# A minibinder against ribonuclease VapC

The target was ribonuclease VapC from Devosia.

Target sequence: MIALDTNVLARLLVGDDEKQARAAQHLIAQHDSTDPIFVGREVIIELVWLLTARYEYPVDAVRAALDGLFMSANLAIEDEEMIKAAVYLAERTGADIADAIISAIAAQEGCAKIMTFDKDAAKRISGMELLA

Starting binder sequence: MRLTVKEFMDRLKEFVKEKGIIFSFDEKKVRKKVEKIVGEDSESELEKFEAGMVAFHGPEFKEFFASLQ

The two are predicted to dock like this:
Amino acid sequence: MIALDTNVLARLLVGDDEKQARAAQHLIAQHDSTDPIFVGREVIIELVWLLTARYEYPVDAVRAALDGLFMSANLAIEDEEMIKAAVYLAERTGADIADAIISAIAAQEGCAKIMTFDKDAAKRISGMELLA
Amino acid sequence: MRLTVKEFMDRLKEFVKEKGIIFSFDEKKVRKKVEKIVGEDSESELEKFEAGMVAFHGPEFKEFFASLQ
Repeated sequence: MIALDTNVLARLLVGDDEKQARAAQHLIAQHDSTDPIFVGREVIIELVWLLTARYEYPVDAVRAALDGLFMSANLAIEDEEMIKAAVYLAERTGADIADAIISAIAAQEGCAKIMTFDKDAAKRISGMELLA
Repeated sequence: MRLTVKEFMDRLKEFVKEKGIIFSFDEKKVRKKVEKIVGEDSESELEKFEAGMVAFHGPEFKEFFASLQ
């Protein structure tokens, strides 16, 4: 089993380097559900930040890209069901997608809460508490 | 939409074969999405499904979704 770095997924989704995008497509097409490519949950979080901050994707476009990724037979995403639930929660509450995933990871570890300086995150995500 | 889940899935699979799309989708996960779209007759869920398919699996899927009209 091989794994993907965030940059490979970004080239595929954004297509800002045609040669690298084709290389990514070719690699992914060589794999299927019997030998999928691993995508760590940390890669998913980095991808959300990259698409948002560097490529200035609106939240709906980030969500669409993640939804498409979740339907792939070529990829095995770590904690996929937990991440999907976090993305759904973010959509419903207006919370930041990455914050929702971080909160879900902490809950999976049995954490009672996450302390943050981010007022919006503390307001929208019940597991996050403002550190004043 | 008047398609059954089976008809939707059959058309999708034929489209993938016809266009030679090199990426695979997870049939079980995709069927769940289609079941929701058909069962709820939801234009919103169909639009979300189209956006995801186009975003990751390729812009050719715009043609597929237009063909469902």

All structures and binding effects described here are model predictions, and experiments might show something different.

## The third helix and the loop before the second

The first trial introduced K48P into the binder's third helix, and the variant scored below the starting design. Neither sequence could be placed reliably on the target, so no particular contact accounted for the difference. Proline lacks the backbone NH that hydrogen bonds along a helix, and it may have disturbed the binder's own fold. The starting design remained the running best.

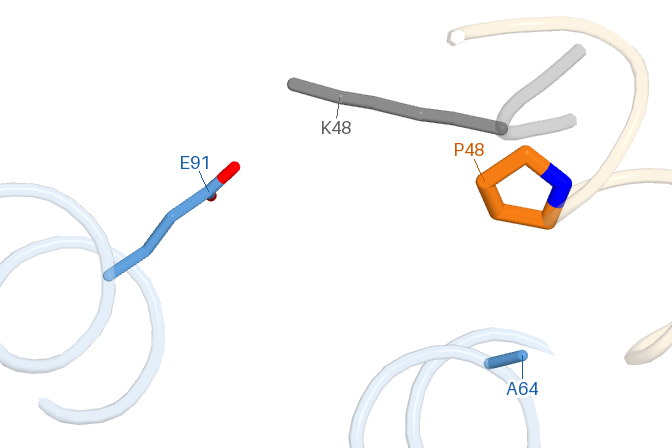
K48P is shown with target residues A64 and E91, with the old side chain in gray, the new one in orange and the target's residues in blue. Dashes in these pictures mark polar contacts in a single prediction; a bond that most other predictions lack is treated as absent in the text.

A51M, about a turn further along the same helix, was predicted to be deleterious and was dropped. It exchanged a methyl group for a long, flexible, nonpolar side chain. The binding mode was uncertain both before and after, which left the cause unresolved.

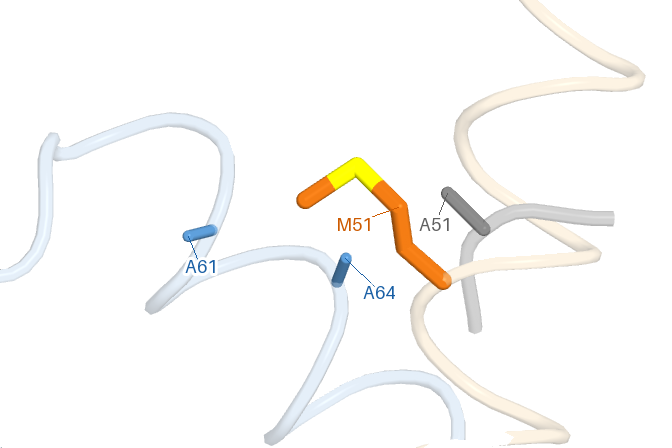
A51M is shown with target residues A61 and A64.

In the loop preceding the binder's second helix, F25Y was predicted to be neutral. The variant did take up a defined position, with the tyrosine just grazing target M71, S72 and A73. Such marginal contact apparently gave the added hydroxyl little to do, and phenylalanine was retained.

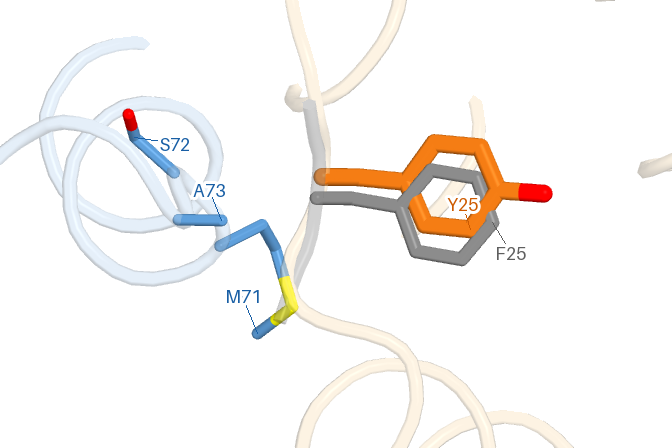
F25Y is shown with target residues M71, S72 and A73.

The neighboring loop mutation, S24F, scored below the running best and was set aside. A small polar side chain had given way to a bulky aromatic one, but with no dependable placement for either design, the loss could not be traced to the interface.

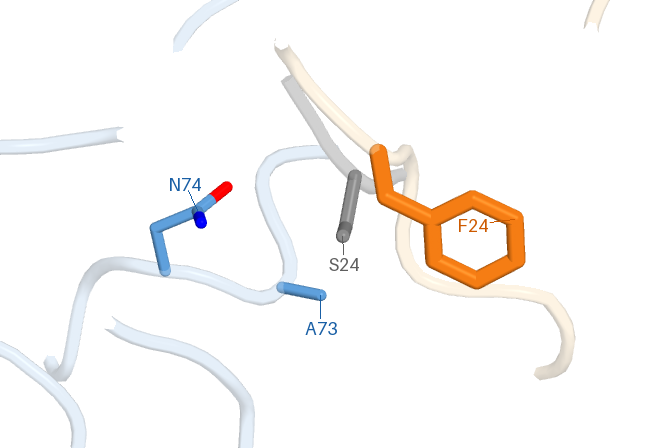
S24F is shown with target residues A73 and N74.

Back on the third helix, F56Y was predicted to be beneficial and became the running best. Whereas the starting design had no settled binding mode, the tyrosine now lay against target L12, G68, L69, S72 and L75 and formed a hydrogen bond with S72. Tyrosine is a natural match for such a site: the leucines offer a nonpolar surface for its ring, the glycine leaves room, and the serine provides a partner for its hydroxyl. Since that hydroxyl was the only chemical addition, it plausibly helped to favor one orientation of the binder.

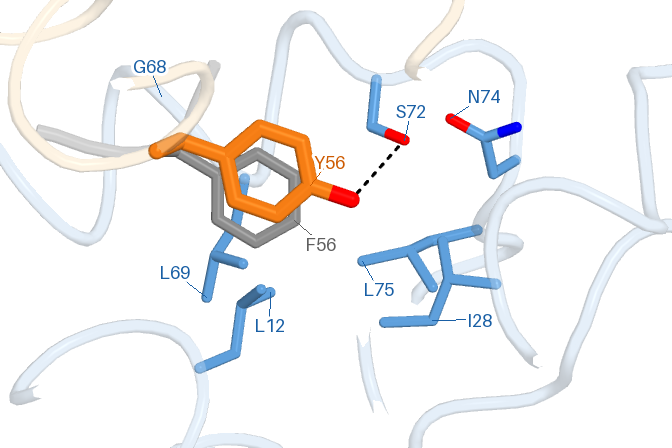
F56Y is shown with target residues L12, I28, G68, L69, S72, N74 and L75.

## Charged and polar parts of the interface

With F56Y carried forward, K29N in the binder's second helix was predicted to be damaging. The lysine had made a salt bridge with target E80 and a hydrogen bond to the backbone of target F70. With asparagine, the complex was no longer well defined. The shorter, uncharged side chain could not form the salt bridge and probably lacked the reach for the hydrogen bond. Lysine stayed.

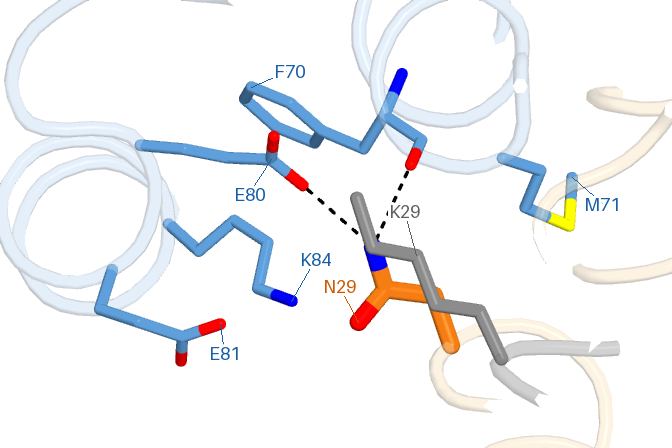
K29N is shown with target residues F70, M71, E80, E81 and K84.

A51R, on the third helix, scored about level with the running best and was not adopted. Alanine had only brushed target A64, whereas arginine extended far enough to rest against target D60. The charges were complementary, but no salt bridge was evident, and the cost of restraining a flexible side chain may have offset the added contact. Methionine had been tried here in a different background, so the two results did not establish a preference for charge.

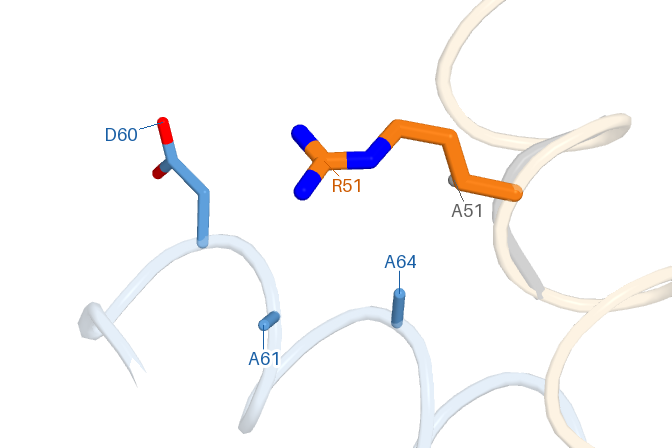
A51R is shown with target residues D60, A61 and A64.

The next trial returned to the loop with S24N, which was predicted to be deleterious. The backbone of binder S24 had hydrogen bonded to the backbone of target A73 and also to target N74, while the variant had no reliable placement. Asparagine could in principle make the same main-chain bonds, so the contacts alone did not explain the result. Taken together with S24F, it suggested that the small serine suited the shape of the loop or the space around it. Serine was kept.

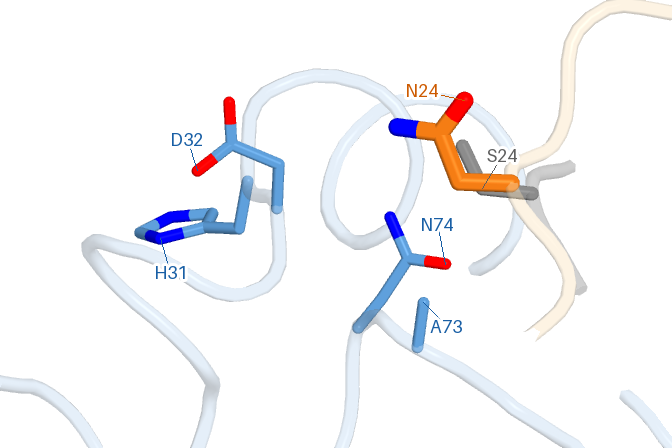
S24N is shown with target residues H31, D32, A73 and N74.

## The end of the third helix

Y56M scored below the running best and was discarded. Tyrosine had occupied the leucine-lined site on the target and bonded to its S72, but with methionine the binder's position became uncertain. Methionine is nonpolar enough for such surroundings, so the likely deficit was the broad, rigid ring, the hydroxyl, or both. This trial removed them together and could not distinguish between them.

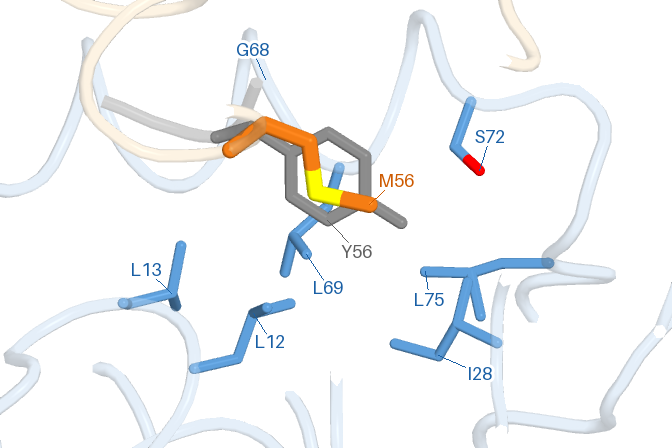
Y56M is shown with target residues L12, L13, I28, G68, L69, S72 and L75.

At the adjacent position, H57L was predicted to be tolerated, with no net gain. Histidine had made only glancing contact with target G68, and leucine found no consistent partner. Nearby, binder Y56 acquired a hydrogen bond to target N74 but lost its packing against target L75, changes that may have cancelled out. Making position 57 nonpolar was evidently not enough in itself, and the running best was unchanged.

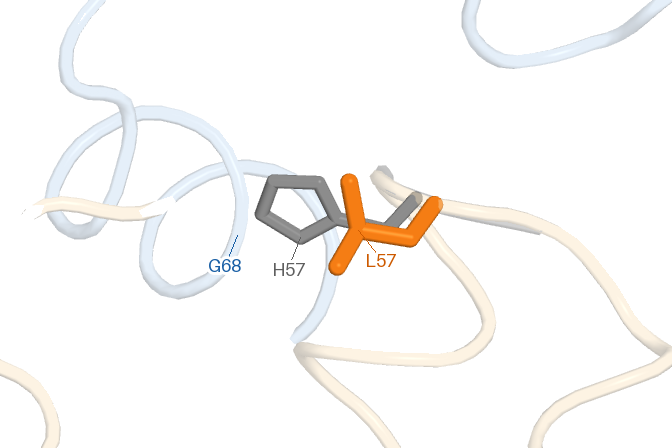
H57L is shown with target residue G68.

H57F, at the same position, scored far above the running best. In place of histidine's slight contact with target G68, the phenylalanine packed against target M71. Elsewhere, F23 in the binder's loop gained a contact with target A29. Aromatic rings associate favorably with the polarizable, sulfur-containing side chain of methionine, and phenylalanine probably offered a larger, flatter surface than leucine without the polarity of histidine. The change at F23 suggested that the binder as a whole had also settled a little differently. F56Y+H57F became the running best.

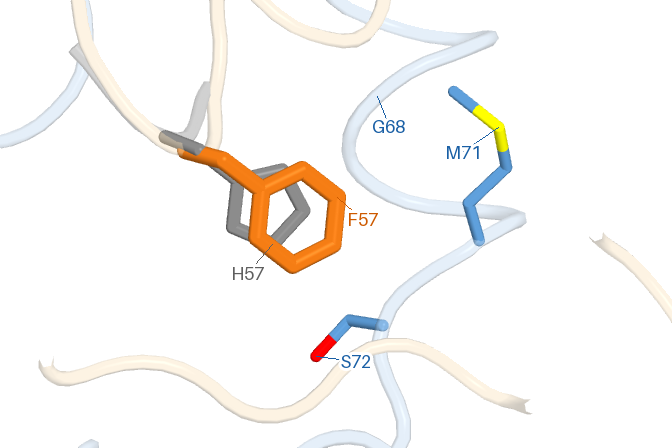
H57F is shown with target residues G68, M71 and S72.

## Aromatic side chains of the loop and third helix

On this new background, the loop mutation F25L was predicted to be neutral and was not carried forward. Leucine skimmed target M71 and A73 just as phenylalanine had. Along with the earlier F25Y, this implied that the position accepted different large, mostly nonpolar side chains and had no specific need for a ring.

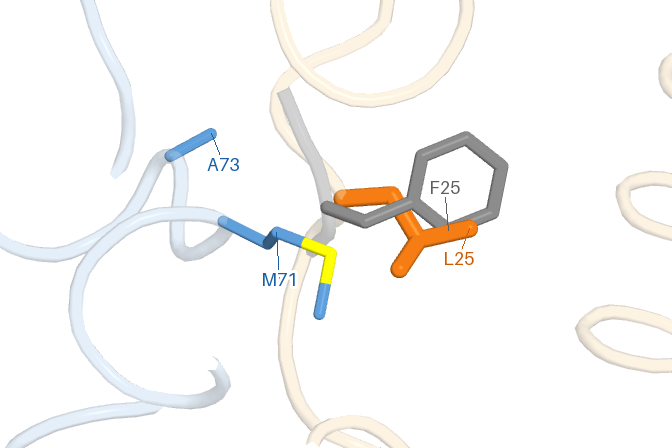
F25L is shown with target residues M71 and A73.

F23Q, in the same loop, was predicted to be severely damaging. Phenylalanine had nestled against target L12, Q25, I28 and A29, and without it no clear binding mode emerged. This largely nonpolar patch shared target L12 with the site occupied by binder Y56, so the two rings covered adjoining surfaces. Glutamine's amide is costly to bury without hydrogen-bond partners, and the mutation probably removed a hydrophobic anchor. Phenylalanine remained in place.

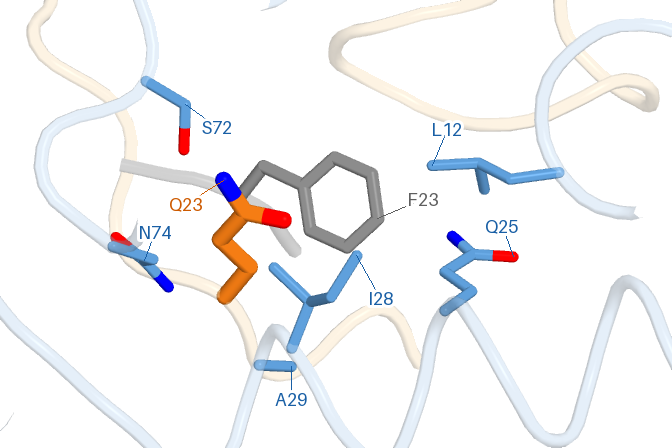
F23Q is shown with target residues L12, Q25, I28, A29, S72 and N74.

Y56F, which restored the original residue on the third helix, scored about the same as the running best. Phenylalanine preserved the packing against target L12, G68, L69, S72 and L75. The hydrogen bond to target S72 disappeared, while binder F57 came into contact with that serine. The hydroxyl that had been favored alongside H57 thus appeared dispensable alongside F57, perhaps because the extra packing now sufficed to orient the helix. With no advantage to the reversal, tyrosine was retained.

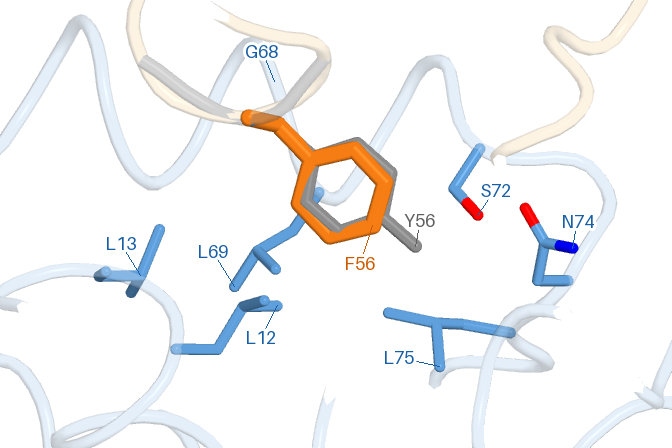
Y56F is shown with target residues L12, L13, G68, L69, S72, N74 and L75.

Another loop mutation, F25E, was predicted to be strongly deleterious and was rejected. Phenylalanine had touched target M71 and A73 only lightly, yet the glutamate variant could not be positioned with any certainty. Those slight contacts did not explain so large a loss. Since tyrosine and leucine had both been tolerated, a reasonable inference was that this side chain supported the binder's own nonpolar packing, or lay in surroundings unsuited to a negative charge.

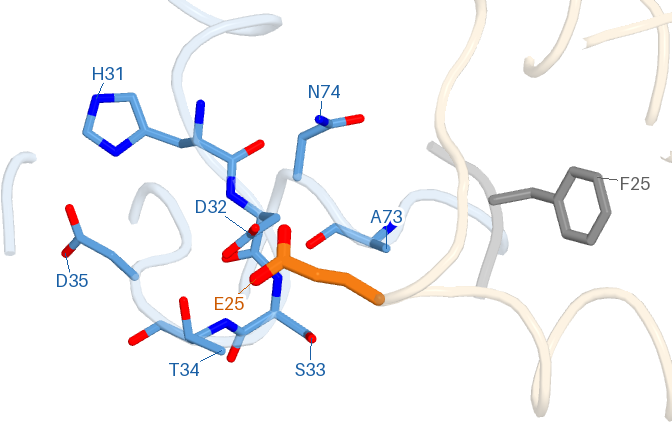
F25E is shown laid onto the earlier design's pose, with target residues H31, D32, S33, T34, D35, A73 and N74.

Y56M, tried again on the third helix with F57 now beside it, scored far below the running best and was not kept. This time the complex remained well defined. Methionine still met target L12, G68 and L69, but the packing against S72 and L75 was gone, as was the hydrogen bond. Binder A55 also lost contact with target A64, and a new contact between binder F57 and target S72 did not compensate. Because phenylalanine had been tolerated in the same background, the damage most likely came from losing the ring and its fuller coverage of the site.

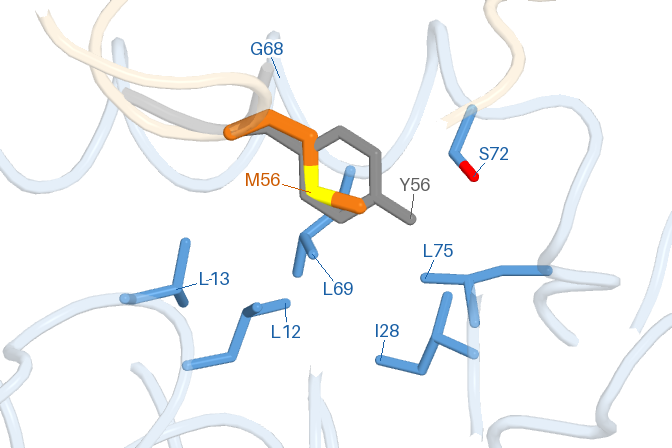
Y56M is shown with target residues L12, L13, I28, G68, L69, S72 and L75.

## The interface as a whole

The best design overall was F56Y+H57F. It scored far above the starting design, and its interface was predicted with confidence.

Final binder sequence: MRLTVKEFMDRLKEFVKEKGIIFSFDEKKVRKKVEKIVGEDSESELEKFEAGMVAYFGPEFKEFFASLQ

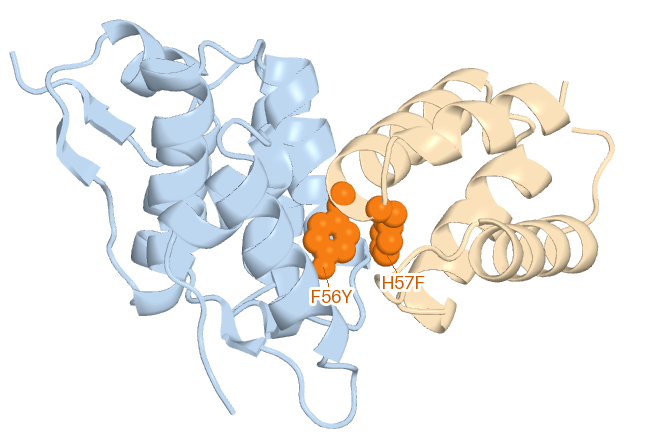
The whole final complex is shown with the target in pale blue, the binder in pale orange and the side chains that differ from the start as orange spheres.

The predictions favored a binder that presented aromatic rings to the target's nonpolar helical surfaces. Binder position 23 was best served by phenylalanine against target L12, Q25, I28 and A29. Position 56 called for tyrosine or phenylalanine among target L12, G68, L69, S72 and L75, with tyrosine preferred while histidine occupied position 57. That position in turn favored phenylalanine over histidine or leucine, packed against target M71. Binder V30, K33, F49 and M53 also gathered around this methionine, although their contributions were not tested by mutation.

Around the rings, the predictions favored keeping the polar contacts. These included a long, positive lysine at binder position 29, reaching target E80 and the F70 backbone, and a small serine at position 24, whose backbone bonded to target A73 and N74. The final model also paired the backbones of binder D26 and target M71, and formed a salt bridge between binder K48 and target E91. Binder position 25 was suited by a large, mostly nonpolar residue, even though it hardly met the target.

The binder changes to avoid, according to the predictions, were glutamine at 23, glutamate at 25 and methionine at 56 above all, followed by larger side chains at 24 and asparagine at 29. Proline at 48 and methionine at 51 were also disfavored, though they were tried only in the starting design.